The target was a bacterial LIM zinc-binding domain-containing protein: MADWRLFNQENYLKDQRLKFQSFVIEHESWDHDHCSFCFARISPYDIEVAYCTEDGHHWICPDCYEDFKDQFNWTLIKE

The starting binder was an antibody Fv, numbered sequentially along each chain: VH: DVQLQESGPGLVKPSQSLSLTCSVTGYSIKRGYDWSWIRQFPGNKLEWMGYISYDGNTNFNPSLKSRFSITRDTSKNQFFLKLNSVTTEDTATYYCTRSIHGRGIFGFWGQGTSVTVSS VL: DIQLTQTTSSLSASLGDRVTISCRASQDINGFLNWYQQKPDGTVKLLIYYTSHLQSGVPSRFTASGSGRDYSLAISNLEQEDIATYFCQQNFQPPYTFGGGTKLEIK

The predicted pose of the binder on its target:
């Protein structure tokens, strides 16, 4: 295993459809999320724009997207 | 900000069942994470008990096997621990936690709730 | 199950000191080791994940390193707020397991 970020993440993230979007605080209590690979904080004050799976469950930061896009076969969805 | 809060009885008699609730605010338990119970025994030893994932699948520490279950109520944004046939060895502080799916990195913890098993 | 050993159960140091807390795994865990701080009131927070990555909001005077079976947490310029018990935890394979903790006191 060469990259720690990939550990246990491939089975549910491969072949996903991703939206590139700003993280929007919809309610005061839900103010951030985390990258599924590196745990980096995604919020208007941290990483503001990132990738999210179509179902809304998982976020991927831009650095991890660029690092792993060749092996995950992601499809970008336009809004 | 995401917050987790444990609640339940502080005292349980041997052979009864322990039931605890974790109330989650600031994040939906149906979204992308694993929701765990971790307990701390007297003397500081920590034990990961298991998780229920965002999709409802569970994974339990084999040491707890048939005595332990985790369920959830997504409409209330709560998940629950049930531990059957308790003994004094189950006396501990119980924490609920959140981790990224599959990772076991516990980034958010509740305050913990103390449970004593005593006659 | 993977056992984690923190051989030092308690440590006493002065304000401004640097301390190091060790953790040894029963097998190679390939860097999948995290560090937690538990304050005297029982509050727990993640400090470090995957050997050396600093959690958001944690002061940079916390550093960590290691590989294979041997890992360490270092705290520089000790402050009063660092009074706590420090735990290592492996996430290489379930069941996830913790070290026994190292209690830090300021003399």

The site was rich in aromatic residues. It included the target's loop residues W4, F7, W30, S36 to C38 and H57, its helical Y12, and its strand residues D33, H34, F39 and H58. All structures and outcomes here were computed rather than measured.

The first mutant changed heavy-chain I to L at position 100 and R to W at 103, and was predicted to be less sticky toward the target. In this CDR-H3 loop, I100 had packed against target S36 and F39, while R103 had hydrogen-bonded to the backbone of target W4, R5, S36 and F37. The mutant could not be placed reliably, so its new contacts were unknown.

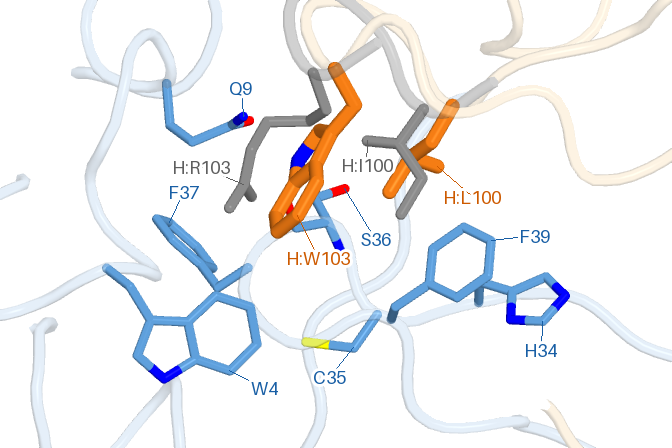
Heavy-chain R to W at 103 and I to L at 100 near target W4, S36 and F39, with old side chains gray, new ones orange and target residues blue. Here and below, any dashes link polar atoms that lie close in one sampled model; the description keeps to bonds found in a majority of the models.

For heavy-chain R to K at 31, H to F at 101 and G to D at 102, with light-chain H to Y at 53, predicted binding was down. The original residues had contacted target W30, Y12, N8 and W4, respectively. With no trustworthy model of the complex, no one mutation could be blamed.

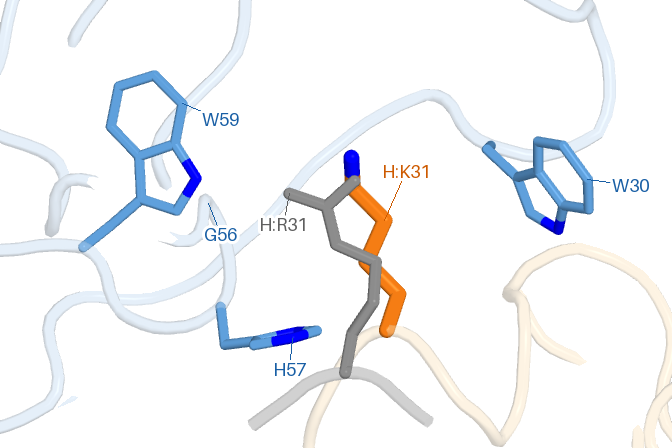
Heavy-chain R to K at 31, with target W30, G56 and H57.

Versus the current lead, still the starting antibody, heavy-chain Y to D at 27, G to F at 32 and Y to I at 54, with light-chain N to I at 91, probably made a far weaker binder. Its pose was uncertain, but it had given up tyrosines that both packed and hydrogen-bonded: Y27 at target W30 and D33, and Y54 at target H57 and H58.

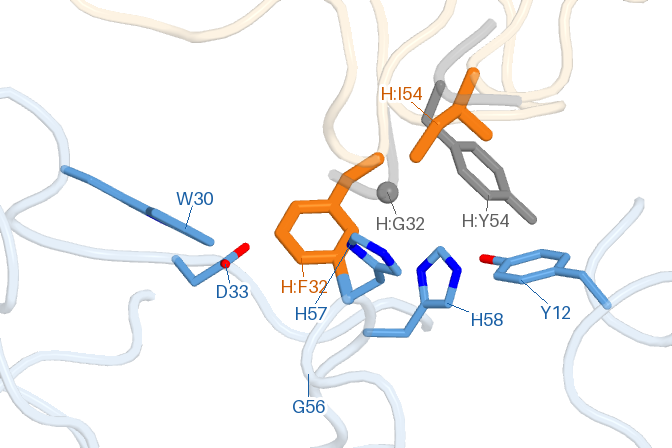
Heavy-chain G to F at 32 and Y to I at 54, with target H57 and H58.

Modelling suggested that heavy-chain R to W at 103 alone greatly hindered recognition. No dependable pose emerged. Arginine can donate hydrogen bonds to several backbone carbonyls, whereas tryptophan's side chain has one donor, which may have mattered in this loop sequence.

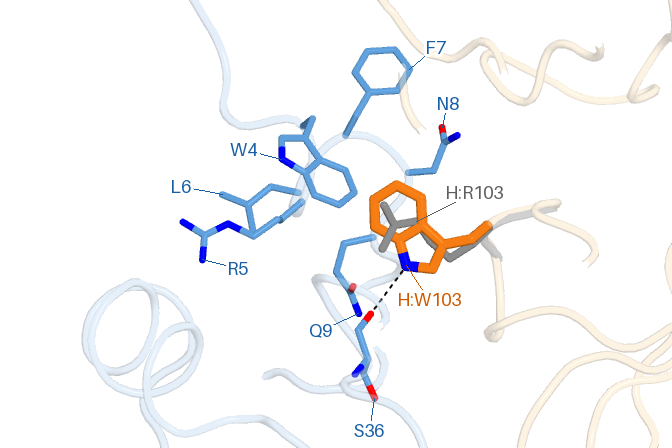
Heavy-chain R to W at 103, with target W4, R5 and S36.

Heavy-chain K to R at 30, R to Y at 31, I to Q at 100 and R to L at 103 appeared in the model to impair binding. The geometry was unresolved, but leucine could not supply R103's side-chain hydrogen bonds, and glutamine was a polar replacement for a residue that had packed against target F39.

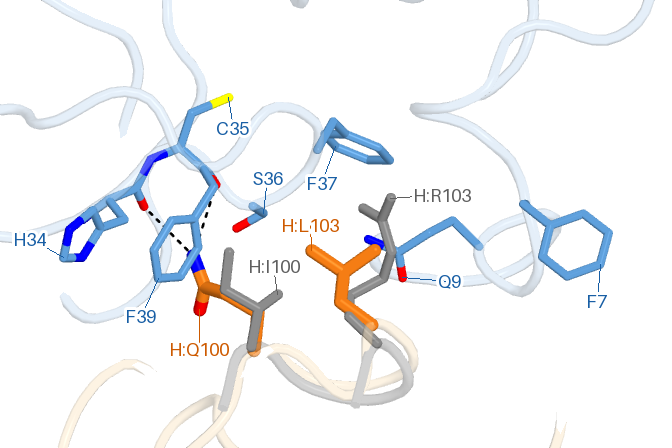
Heavy-chain R to L at 103 and I to Q at 100, with target S36, F37 and F39.

With heavy-chain R to W at 103 and light-chain F to Y at 32, binding would probably be severely compromised. Light-chain F32 had rested against target W4 and F7. As with W103 alone, the model found no convincing placement, so little could be learned about the tyrosine.

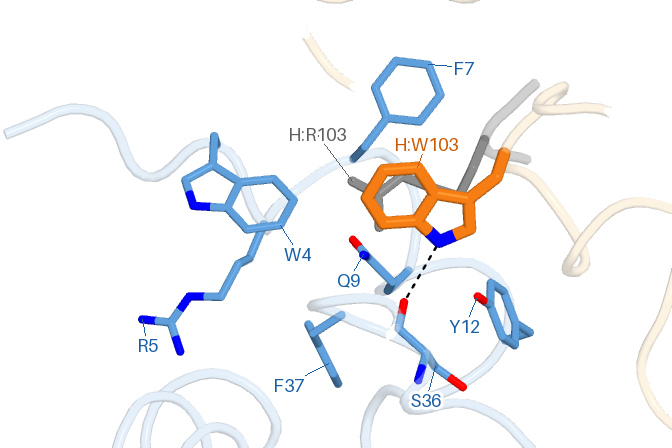
Heavy-chain R to W at 103, with target W4, F7 and S36.

Heavy-chain R to L at 98, with light-chain Y to R at 49, Q to L at 55 and S to Q at 56, rendered the modelled antibody much less sticky. Of these, only the framework residue Y49 had made substantial contact, packing against target W4 and F39 and bonding to the C38 backbone. A charge may have suited that aromatic patch poorly, though no reliable pose confirmed this.

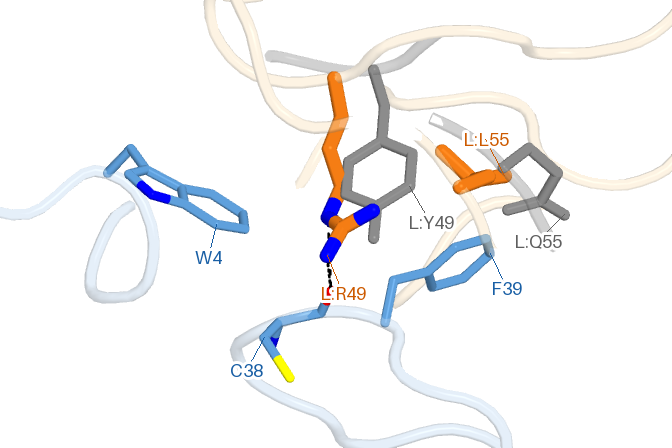
Light-chain Y to R at 49 and Q to L at 55, with target W4, C38 and F39.

For heavy-chain I to L at 100, R to W at 103, I to L at 105 and G to D at 107, predicted binding was up, and this mutant became the current lead. W103 traded most of arginine's hydrogen bonds for packing against target W4, C38 and F39, keeping a bond to the S36 backbone. L100, L105 and D107 all packed on target F39, which positions 105 and 107 had scarcely engaged before. Only those two positions differed from the first mutant, so one or both apparently let the loop accommodate tryptophan.

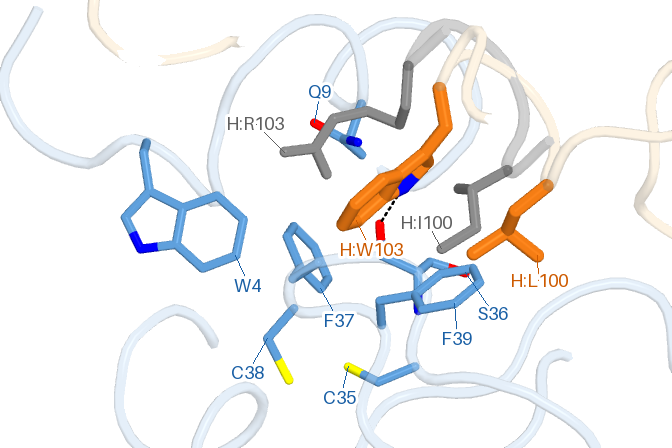
Heavy-chain R to W at 103 and I to L at 100, with target W4, C38 and F39.

Against this lead, heavy-chain G to N at 26, R to L at 31, G to K at 32 and L to S at 100 probably gave a far weaker binder. Its contacts could not be established. Serine may have been too small and polar for target F39, and lysine too large for glycine's place beside target H57 and H58.

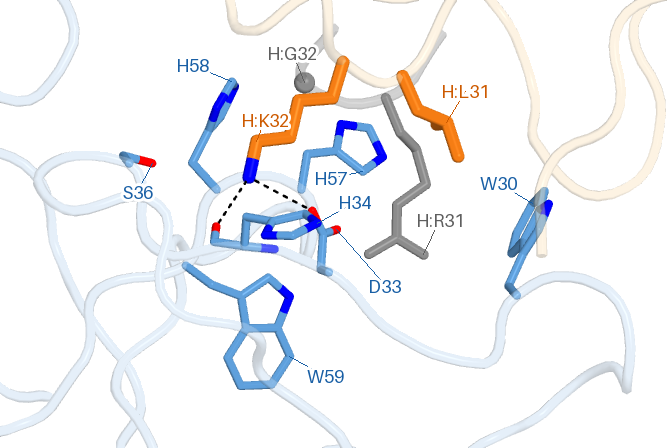
Heavy-chain R to L at 31 and G to K at 32, with target W30, H57 and H58.

The model suggested that heavy-chain K to S at 30 and R to I at 31 enhanced recognition, and both were carried forward. In CDR-H1, position 31 lost its hydrogen bond to the target G56 backbone but now packed against H57 as well as W30. A backbone bond to target H57 disappeared at position 30 and appeared at heavy-chain G32. A compact hydrophobic side chain plausibly suited these rings, though neither mutation was tested alone.

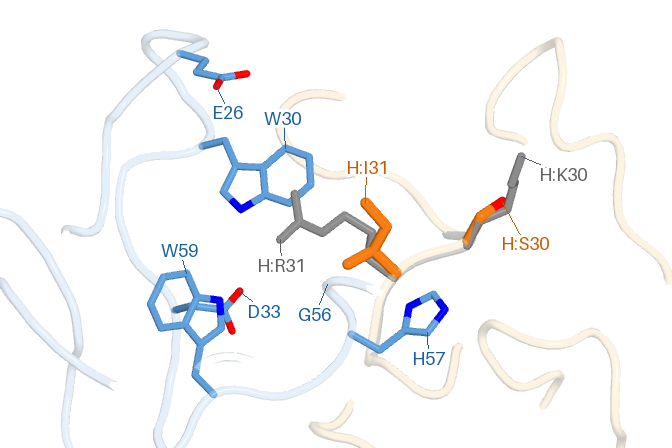
Heavy-chain R to I at 31 and K to S at 30, with target W30, G56 and H57.

Heavy-chain S to N at 30 and L to F at 105 appeared to impair modelled binding. Position 30 still only grazed target H57, and position 105 still met F39, but heavy-chain W103 lost its packing against target S36, F37 and C38. The larger ring may have displaced the tryptophan.

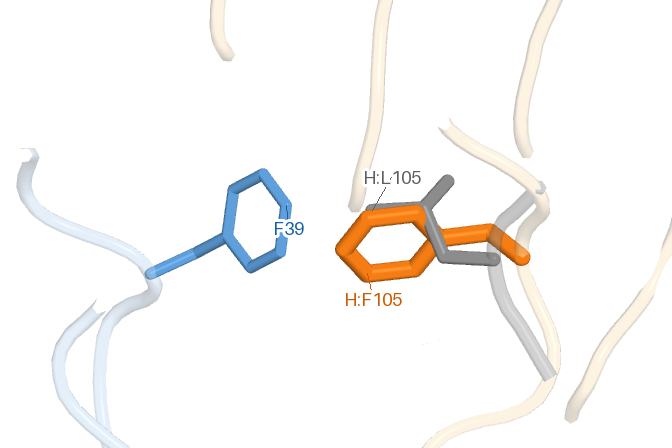
Heavy-chain L to F at 105, with target F39.

With heavy-chain L to Q at 100 and light-chain Y to R at 50, binding would probably be badly compromised. L100 had nestled against target H34 and F39, and Y50 against target W4. Both replacements put polar groups beside rings, a possible cause that the uncertain pose could not confirm.

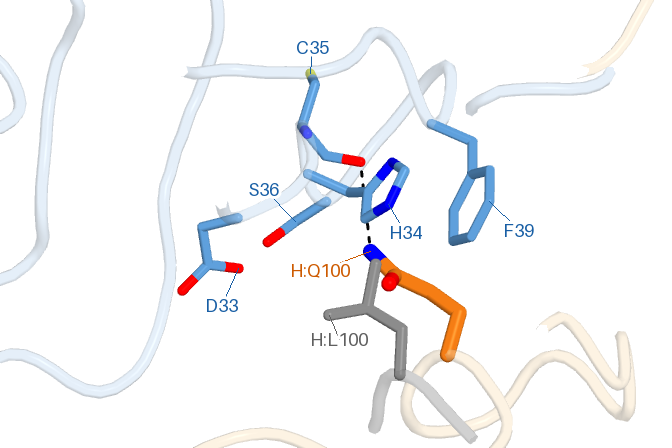
Heavy-chain L to Q at 100, with target H34 and F39.

Heavy-chain Y to H at 33 and H to V at 101 left the antibody far less sticky in the prediction. Position 33 kept its hydrogen bond to target D33. Valine still touched target Y12 but lost histidine's backbone bond to it and the packing on target H58, perhaps through its shorter reach. Contacts with target H57 also shifted.

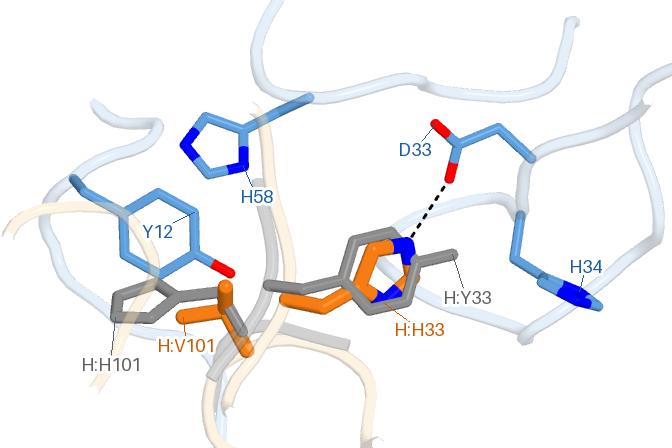
Heavy-chain H to V at 101 and Y to H at 33, with target Y12, D33 and H58.

For heavy-chain G to P at 26, Y to D at 54 and L to F at 105, with light-chain Y to H at 50, computed binding was sharply down. Aspartate only brushed target Y12 and H58, where tyrosine had packed on H57 and H58 and bonded to H58. Proline gained contact with target S29, but neighboring heavy-chain Y27 let go of target D33. The other two positions kept their partners.

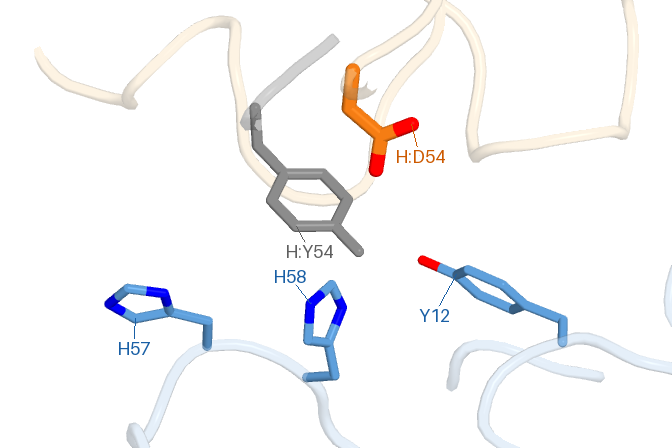
Heavy-chain Y to D at 54, with target Y12, H57 and H58.

Versus the current lead, heavy-chain S to H at 30, L to T at 100 and D to M at 107, with light-chain F to L at 32, probably produced a much weaker binder. Two residues on target F39 and the ring on target F7 had changed together, and without a credible pose their effects could not be separated.

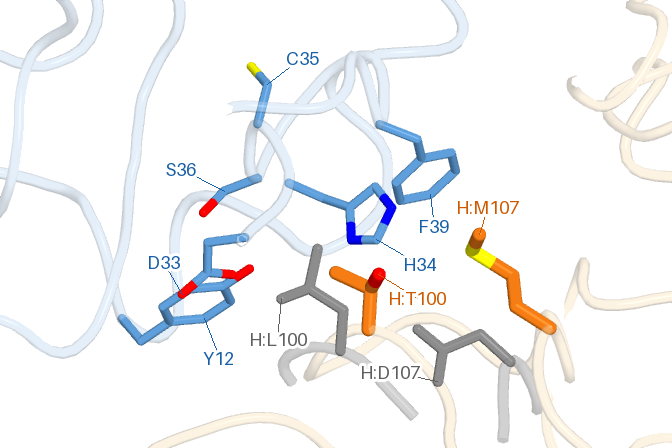
Heavy-chain L to T at 100 and D to M at 107, with target H34 and F39.

Modelling suggested that heavy-chain G to V at 32 strongly hindered recognition. Valine packed against target H57 and H58, but glycine's backbone bond to H57 was gone. Heavy-chain Y54 lost its packing on target H57 and its bond to H58, and heavy-chain H101 lost its bond to target Y12. The added side chain seemingly crowded out better interactions.

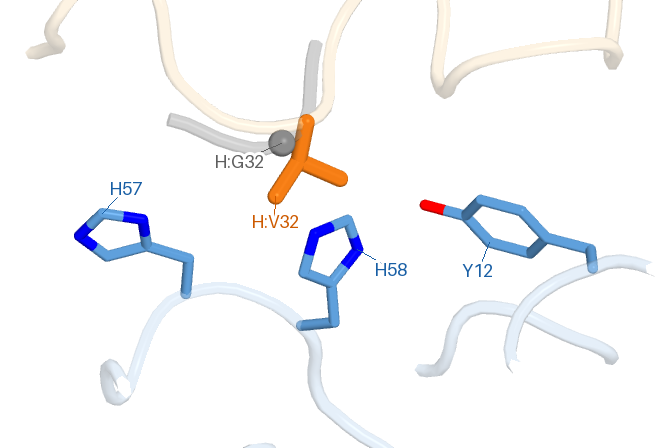
Heavy-chain G to V at 32, with target Y12, H57 and H58.

Light-chain F to Y at 32 appeared in the model to enhance binding, and was kept. In the current lead, this CDR-L1 phenylalanine had packed on target F7. Tyrosine instead packed on target W4 and hydrogen-bonded to its backbone, presumably through the added hydroxyl. Heavy-chain W103 gained contact with target F7, while light-chain F92 lost it. The same mutation had been part of an unfavorable mutant before CDR-H3 was remodelled.

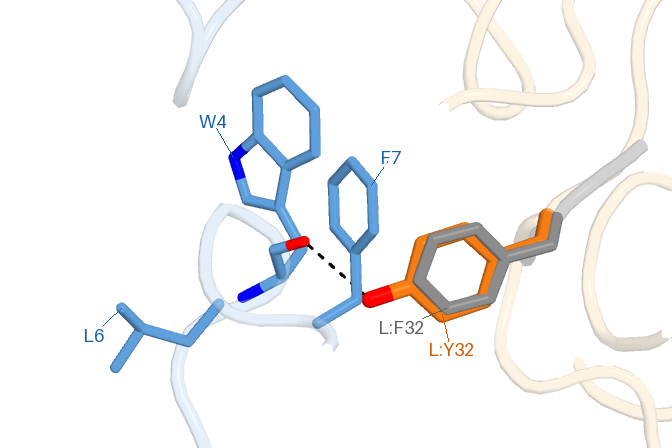
Light-chain F to Y at 32, with target W4 and F7.

This mutant was the best overall, with a confidently modelled interface and far better predicted binding than the starting antibody. It carried heavy-chain S30, I31, L100, W103, L105 and D107, and light-chain Y32: VH: DVQLQESGPGLVKPSQSLSLTCSVTGYSISIGYDWSWIRQFPGNKLEWMGYISYDGNTNFNPSLKSRFSITRDTSKNQFFLKLNSVTTEDTATYYCTRSLHGWGLFDFWGQGTSVTVSS VL: DIQLTQTTSSLSASLGDRVTISCRASQDINGYLNWYQQKPDGTVKLLIYYTSHLQSGVPSRFTASGSGRDYSLAISNLEQEDIATYFCQQNFQPPYTFGGGTKLEIK

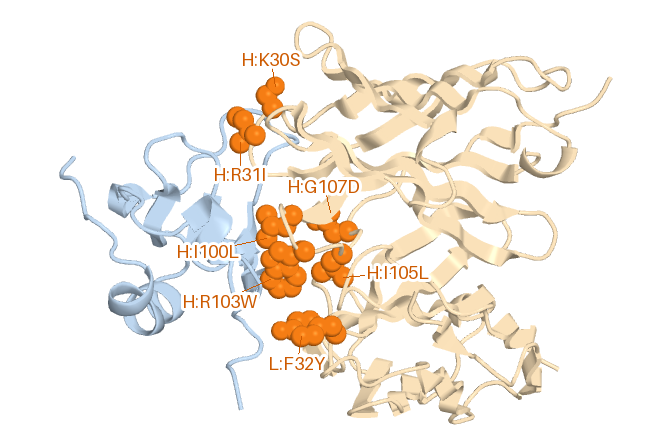
The whole final complex, with the target pale blue, the binder pale orange and the mutated side chains as orange spheres.

For this target, the predictions favored covering exposed rings with closely fitting side chains, supported by hydrogen bonds. Heavy-chain W103 spanned target W4, F7 and S36 to F39, but was favored only alongside L105 and D107, which joined L100 around target F39. Elsewhere on the heavy chain, the preferred set was hydrophobic I31 at target W30 with small S30 beside it, Y27 and Y33 bonding to target D33, and Y54 and H101 at target H58. On the light chain, tyrosines at 32 and 50 met target W4, and Y49 met F39.

The predictions argued most directly against bulk at heavy-chain 32, where glycine seemed to leave room for its neighbors. With less certainty, because these mutations came in groups, they also disfavored polar residues at heavy-chain 100, phenylalanine at heavy-chain 105, and replacement of the interface tyrosines with charged residues.